A tryptophan on one of the target's β-strands offered a broad aromatic face to any binder lying across it. That target was the anaphase-promoting complex subunit 4-like WD40 domain-containing protein of Plectus sambesii, possibly represented here by a single domain, and its partner was a 68-residue minibinder. Nothing was measured at the bench: all structures and effects on binding were computed.

Target sequence: MSVVAGLATERHAPWEVSHALWNPRMDLLALASVDGQVALERALVSVWKKTWQVALADQESASGRGANKSVEALAWSPDGRVLAVGTADGFVFLLDTETGEVRHSFRTNN

Starting binder: MKKLPSPGFIISKSPDFLALIDRKDNTIYIYQAILIGNESVFKDKKGEEVARFKKKDDKDLIEYIPSQ

Computed backbone of the complex, before any changes:
């Protein structure tokens, strides 16, 4: 019997990663980019699988178009069902873990 | 020659996994924990230790592992 086969996986990210944060309940890694891309990837034994990816610029209202959606903060809800994403323009997006859909977004400051 | 952890990496750890992202080329390295006592040990494909975390008073502590 071998020692637990360590997952030593090497992959190239499709954009510049600025933040990474493991889900508190599941083997899911959130990745965020300087240009507003957010992806969720599942760590399986010996394999990676992207669950979803969203571009936050595409989720913003017309008033948010052109705004700086560089991701500055990530936080998971304690139950792991919501990912909070803070962007440089002062918005917070609450993303559904299973689908990546924006459940809610709001501006926290100017 | 690699230095881990280092200023050139984004580091994210869970009880079971360690993710290192090389900021120079956006390569993502994922390692699964090997549990030894109160420590989580992470090894590469060659079996070389890349990181080790020890629990102390309910906190994980990272020990620096010199690169070769």
């Amino acid at each position: 019997m071998s020692v637990v086969a360590g997952l030593a996986t090497e992959r190239h990210a499709p954009w510049e990663v600025s933040h990474a944060l493991w889900n508190p309940r599941m083997d899911l890694l959130a990745l965020a980019s300087v240009d507003g891309q957010v992806a969720l990837e599942r760590a399986l034994v010996s394999v990676w699988k992207k669950t979803w990816q969203v571009a936050l610029a595409d989720q913003e209202s017309a008033s948010g178009r052109g705004a700086n959606k560089s991701v500055e903060a990530l936080a998971w809800s304690p139950d792991g069902r919501v990912l909070a994403v803070g962007t440089a323009d002062g918005f917070v997006f609450l993303l559904d873990t299973e689908t990546g859909e924006v459940r809610h977004s709001f501006r926290t400051n100017n | 020659m690699k230095k881990l952890p280092s200023p050139g990496f984004i580091i994210s750890k869970s009880p079971d996994f360690l993710a290192l992202i090389d900021r120079k080329d956006n390569t993502i390295y994922i390692y699964q924990a090997i549990l030894i006592g109160n420590e989580s040990v992470f090894k590469d494909k060659k079996g070389e230790e890349v990181a080790r975390f020890k629990k102390k008073d309910d906190k994980d502590l990272i020990e620096y592992i010199p690169s070769q």

In the starting model, the tryptophan, target Trp22, met binder Ser12, Ser14, Phe17, Ala19 and Ile30. The binder's third strand paired with the target backbone between Leu7 and Ala13. Each design was compared with the baseline, the best sequence up to that point.

## Design 1: K2S+F17G+I36E

Binder Phe17 rested against target Trp22, Asp27 and Ala43, while Lys2 and Ile36 made no lasting contact. The triple mutant ranked worse and could not be placed confidently on the target. Losing the aromatic ring was the likeliest cause, although the mutations were not separated.

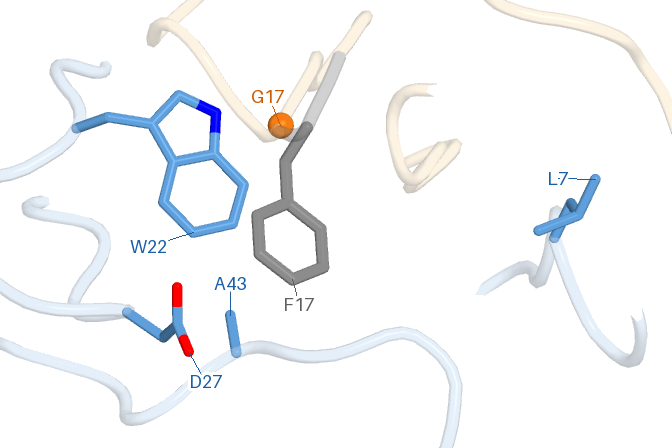
F17G beside target Trp22, Asp27 and Ala43, with the old side chain in gray, the new in orange and target residues in blue. Only one of the repeated predictions is pictured each time, with dashes for its possible hydrogen bonds; the description keeps to bonds found in a majority of the models.

## Design 2: I28E+Y31R+Q32M

All three mutations lay in the binder's pairing strand. Ile28 and Gln32 formed backbone hydrogen bonds with target Arg11 and Leu7, respectively, and Tyr31 leaned on target Ala8. The modelled interface deteriorated sharply, leaving no reliable binding geometry. New charges may have disrupted the packing that supported strand pairing, but no single mutation could be blamed.

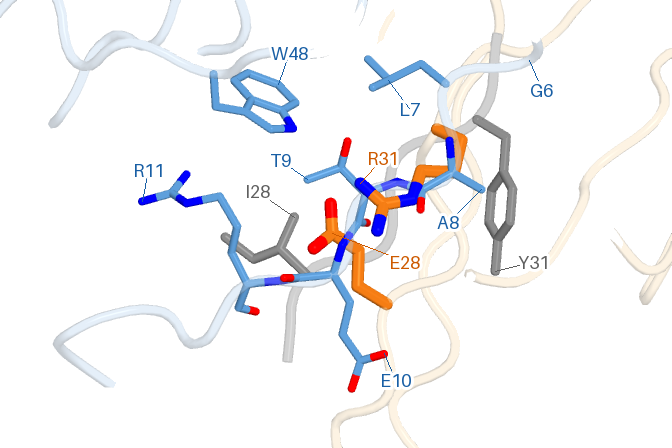
I28E and Y31R, laid onto the baseline pose, along target Gly6 to Arg11.

## Design 3: I28Q

Besides its backbone bond to target Arg11, binder Ile28 packed against target Ala13. Glutamine was predicted to diminish binding, and the pose became uncertain. Since glutamine can make the same backbone bond, the position probably needed a nonpolar, β-branched side chain, a shape well suited to strands.

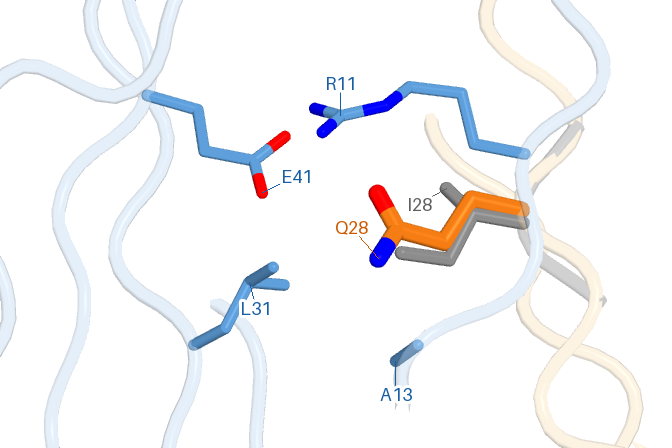
I28Q near target Arg11, Ala13 and Leu31.

## Design 4: I21R

Ile21, on the binder's second strand, made a hydrophobic contact with target Val17. With arginine there, the design ranked far worse and yielded no dependable pose. A long, charged side chain was presumably costly to bury against valine.

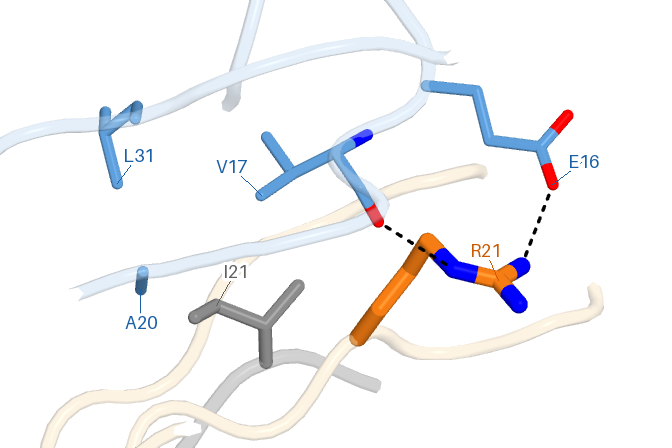
I21R near target Val17, Ala20 and Leu31.

## Design 5: I10Q

On the binder's first strand, Ile10 lay against target Val17 and Ser18. The mutation was expected to hurt badly. No convincing arrangement of the complex emerged, suggesting that a polar amide could not replace the hydrocarbon covering this patch.

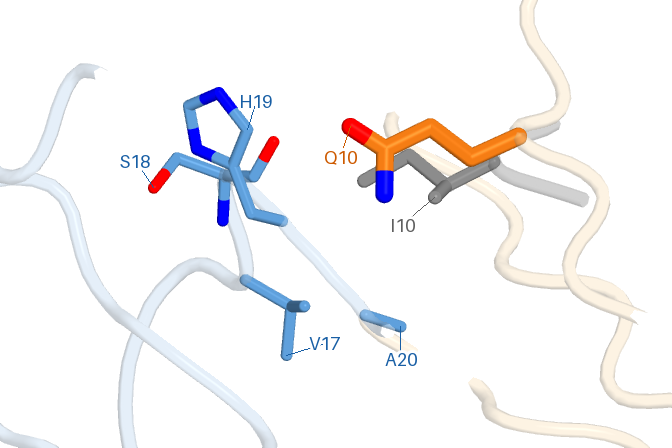
I10Q beside target Val17, Ser18, His19 and Ala20.

## Design 6: S14R

Binder Ser14, also on the first strand, touched only target Trp22. Arginine was predicted to boost binding, and S14R entered the baseline. The new residue kept the tryptophan contact, hydrogen-bonded to the backbone of target Asn23 and Met26, and formed a salt bridge with target Asp27. Its length apparently let it lie along the ring while delivering a positive charge to loop oxygens beyond serine's reach.

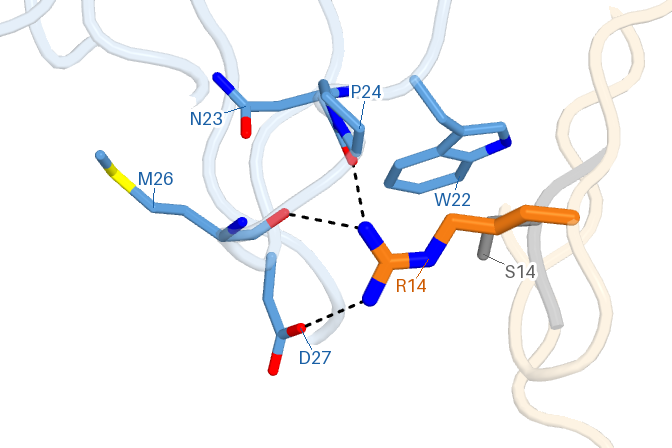
S14R with target Trp22, Asn23, Met26 and Asp27.

## Design 7: I10V

In the new baseline, binder Ile10 contacted target Val17, Ser18 and His19. Shortening it to valine improved the modelled interface, and the mutation was kept. Val10 sat on target Ser18, His19 and Ala20. Nearby, binder Arg23 gained contact with target Ser18, while binder Asn26 lost hydrogen bonds to the backbone of target Trp15 and Val17. Valine probably fitted more snugly while preserving the nonpolar character that glutamine had lacked.

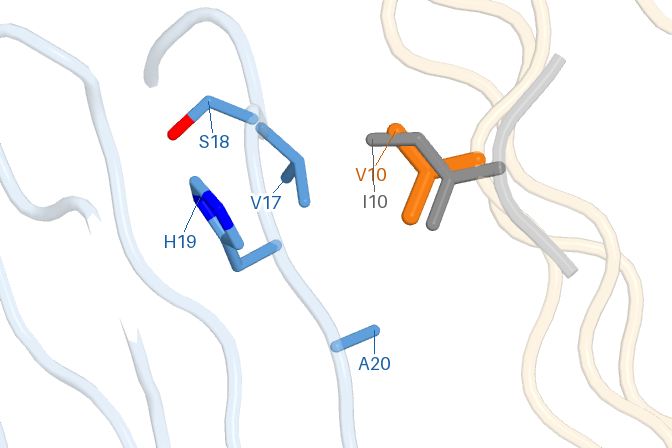
I10V against target Val17, Ser18, His19 and Ala20.

## Design 8: R23K+N26K+T27I

Binder Arg23, in a loop, touched target Glu16 and Ser18, forming a salt bridge with Glu16 and a hydrogen bond to the target's Val17 backbone. Binder Asn26 packed and paired with target Ala13, and Thr27 grazed target Glu10 and Arg11. The combination ranked better and became the baseline.

Lys23 retained only packing on target Glu16. Lys26 kept the backbone pairing and lay against target Trp15 and Glu16, while Ile27 remained peripheral. Lysines near the glutamate, or isoleucine's preference for strands, may have helped. With a salt bridge lost, however, the contacts did not clearly explain the gain, and no mutation could be credited individually.

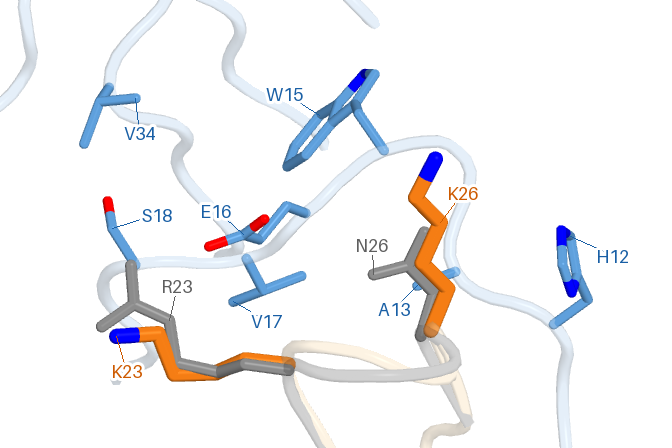
N26K and R23K near target Ala13, Trp15, Glu16 and Ser18.

## Design 9: L18M+I21R+K45M

Binder Leu18 only brushed target Trp22, Ile21 packed on target Val17, and Lys45 met target Ala8. A large loss of binding was predicted, with no trustworthy pose. I21R had behaved similarly alone and could have accounted for the result, so little was learned about the methionines.

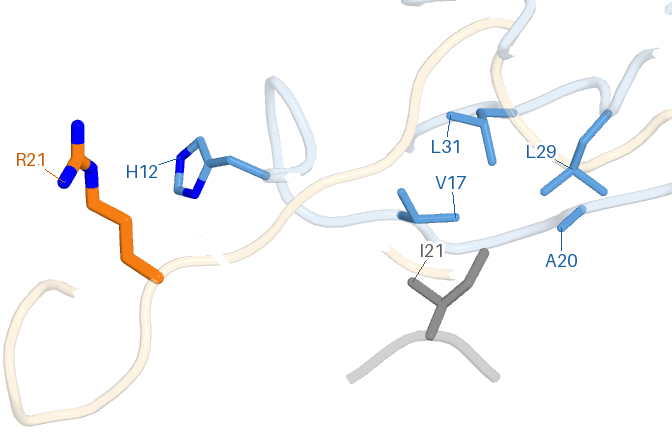
I21R, laid onto the baseline pose, near target Val17, Ala20, Leu29 and Leu31.

## Design 10: S12F

Binder Ser12 nestled against target Ala20 and hydrogen-bonded with the backbone of target Trp22. The phenylalanine design ranked far below the baseline, and its placement was unresolved. The ring removed a hydrogen-bonding hydroxyl and probably demanded more room than the site offered.

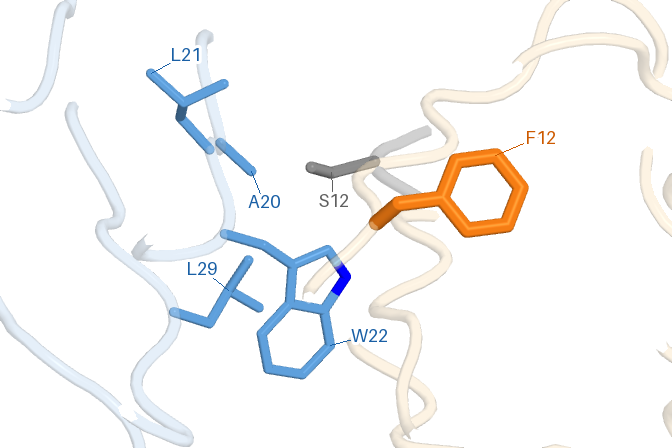
S12F, laid onto the baseline pose, beside target Ala20, Leu21 and Trp22.

## Design 11: R14W

Binder Arg14 linked target Trp22 with the loop bearing Asn23, Met26 and Asp27. On replacing it with tryptophan, the modelled interface deteriorated markedly. Trp14 found no steady partner, and binder Val10 and Ser12 lost their packing on target Ser18 and Ala20, respectively. Arginine's advantage thus seemed to come from charge and flexible reach, which a rigid, bulky ring could not supply.

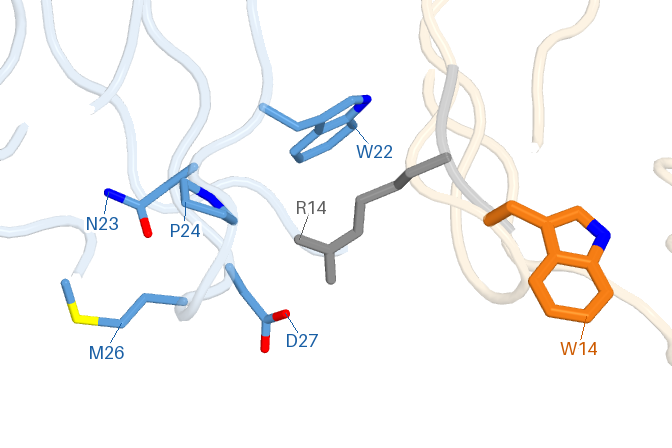
R14W by target Trp22, Asn23, Met26 and Asp27.

## Design 12: D44E

Asp44, in a binder loop, lay just within reach of target Ala8. Lengthening it to glutamate was expected to hurt. Glu44 skimmed target Gly6 instead. Binder Gln32 gained a backbone bond to that glycine but stopped packing on target Leu7, and binder Lys45 left target Ala8. Even this conservative mutation appeared to unsettle the edge of the interface.

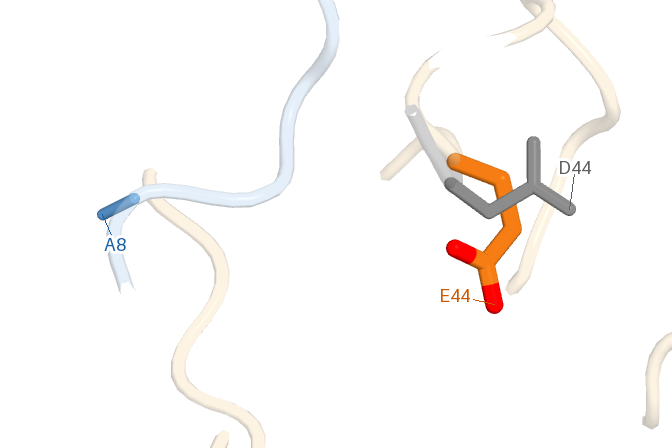
D44E near target Ala8.

## Design 13: F17Q

In this baseline, binder Phe17 spanned target Trp22, Asp27, Ala43 and Leu44. The glutamine design ranked worse. Gln17 still touched the tryptophan and hydrogen-bonded to Asp27, but reached neither Ala43 nor Leu44. Binder Ile28 and Ile30 picked up target Trp48, with Ile30 leaving target Ala43. The hydrogen bond evidently did not repay the lost nonpolar coverage.

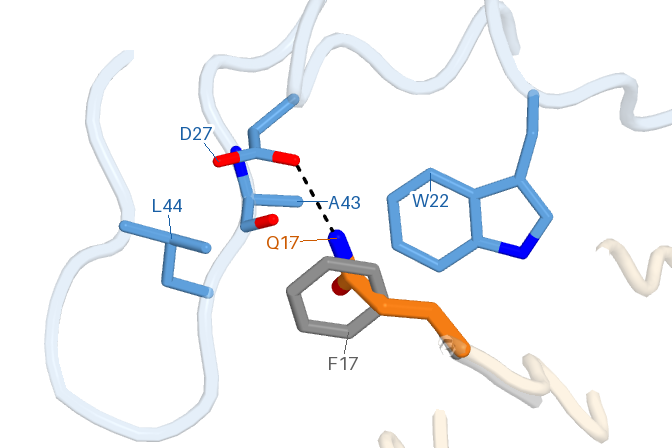
F17Q among target Trp22, Asp27, Ala43 and Leu44.

## Design 14: K13H+F17I+Q32V

Binder Lys13 barely reached target Trp22, Phe17 covered the patch from that ring to target Leu44, and Gln32 paired and packed with target Leu7. Together, the mutations were predicted to diminish binding greatly. His13 stayed marginal, and Val32 kept the backbone bond while its side chain met target Val45. Ile17 held only the tryptophan contact. Hydrophobicity without phenylalanine's broad ring may have been insufficient, though the other mutations could have contributed.

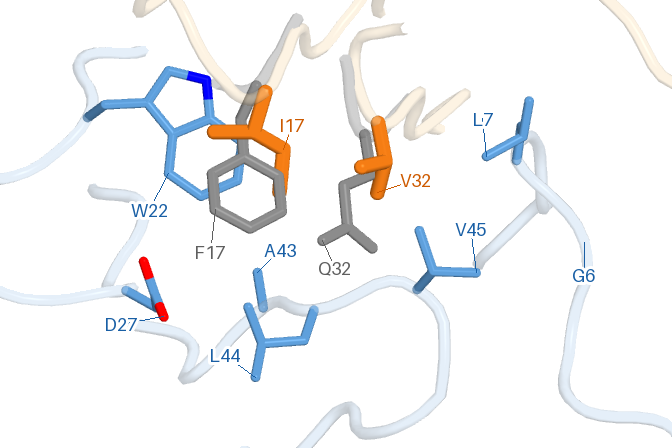
F17I and Q32V with target Leu7, Trp22, Ala43, Leu44 and Val45.

## Design 15: R14N+F17R+L18Y

Binder Arg14 and Phe17 both engaged target Trp22 and Asp27, whereas Leu18 scarcely touched the tryptophan. This design ranked much worse, and the binder shifted on the target. Asn14 made no stable contact, Tyr18 remained marginal, and binder Gln32 lost its backbone bond to target Leu7. Arg17 packed on the tryptophan and took over the salt bridge to Asp27. That bridge seemingly could not offset losing both the loop hydrogen bonds and the phenylalanine's packing.

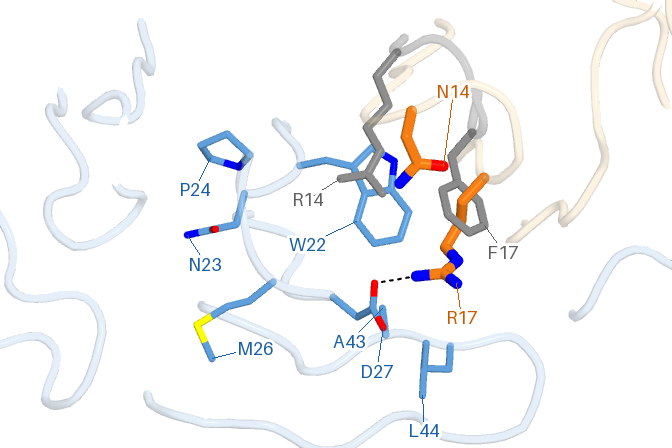
F17R and R14N around target Trp22, Asn23, Met26, Asp27 and Ala43.

## Design 16: S12R

Binder Ser12 sat close to target Ala20 and the backbone of target Trp22. Arginine here was expected to hurt severely, and no credible pose was found. Chemically unlike phenylalanine but also large, it reinforced the inference that this position had little room.

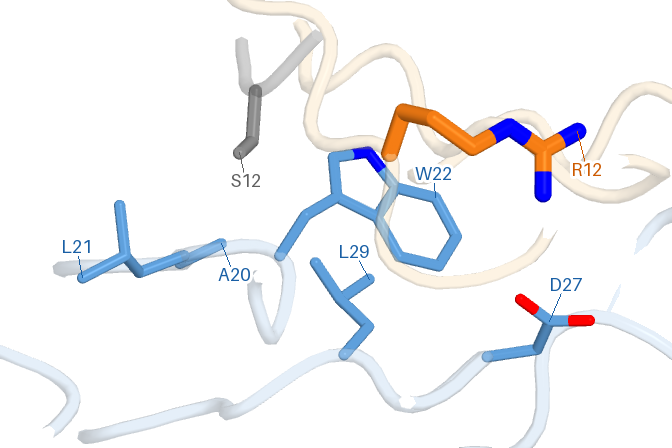
S12R, laid onto the baseline pose, near target Ala20, Trp22 and Asp27.

## Design 17: V10N

Binder Val10 covered target Ser18, His19 and Ala20. With asparagine, the modelled interface deteriorated substantially. Asn10 held no persistent contact, and binder Phe17 and Ile30 both lost target Ala43, although Ile28 and Ile30 gained target Trp48. Asparagine is close to valine in size, so polarity and loss of β-branching were the likelier problems, as with glutamine earlier.

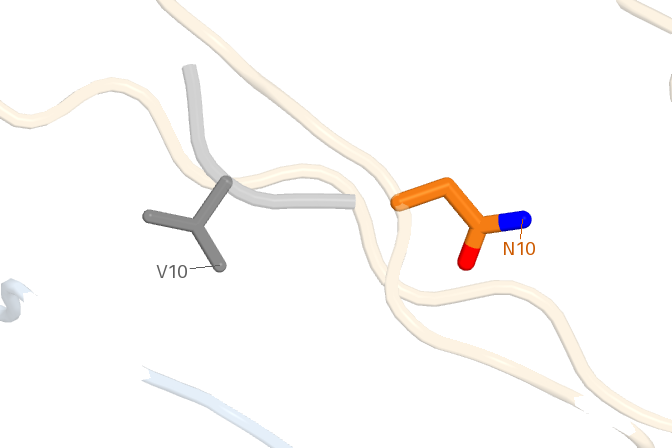
V10N, with the old binder laid onto the new pose and no target residue near enough to draw.

## The resulting binder

Design 8, carrying I10V+S14R+R23K+N26K+T27I, was the best overall. It ranked far better than the starting binder, and its interface was predicted with confidence.

Final binder: MKKLPSPGFVISKRPDFLALIDKKDKIIYIYQAILIGNESVFKDKKGEEVARFKKKDDKDLIEYIPSQ

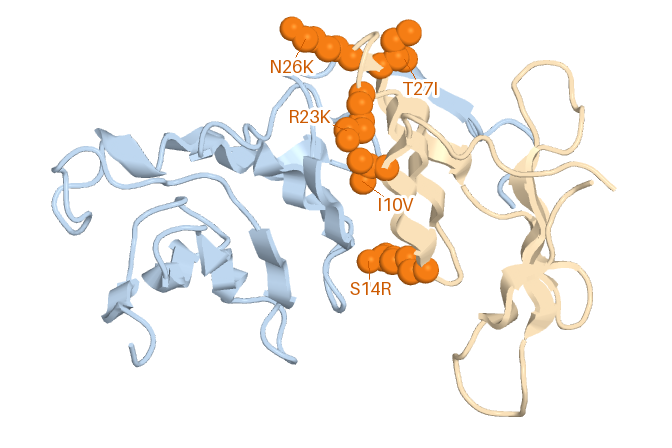
The final complex, with the target in pale blue, the binder in pale orange and side chains that differ from the start as orange spheres.

## What the predictions favored

The predictions favored a binder that enclosed target Trp22 with distinct kinds of side chain: a small serine at position 12, an arginine at 14 reaching the target backbone and Asp27, and a phenylalanine at 17 extending to target Ala43 and Leu44. Beside these, they favored nonpolar, β-branched residues, with valine at 10 over target Ser18 to Ala20 and isoleucine at 21 against target Val17. Binder Lys26, Ile28, Ile30 and Gln32 paired with the target backbone, and isoleucine was preferred to glutamine at 28. Lysines at 23 and 26 near target Glu16 were supported only as a set with Ile27.

The changes to avoid, by these predictions, were bulk at binder position 12, polar or charged side chains at 10, 21 and 28, a longer acid at 44, and giving up Arg14 or Phe17. New polar contacts with target Asp27 did not compensate when they cost the phenylalanine its place beside the tryptophan.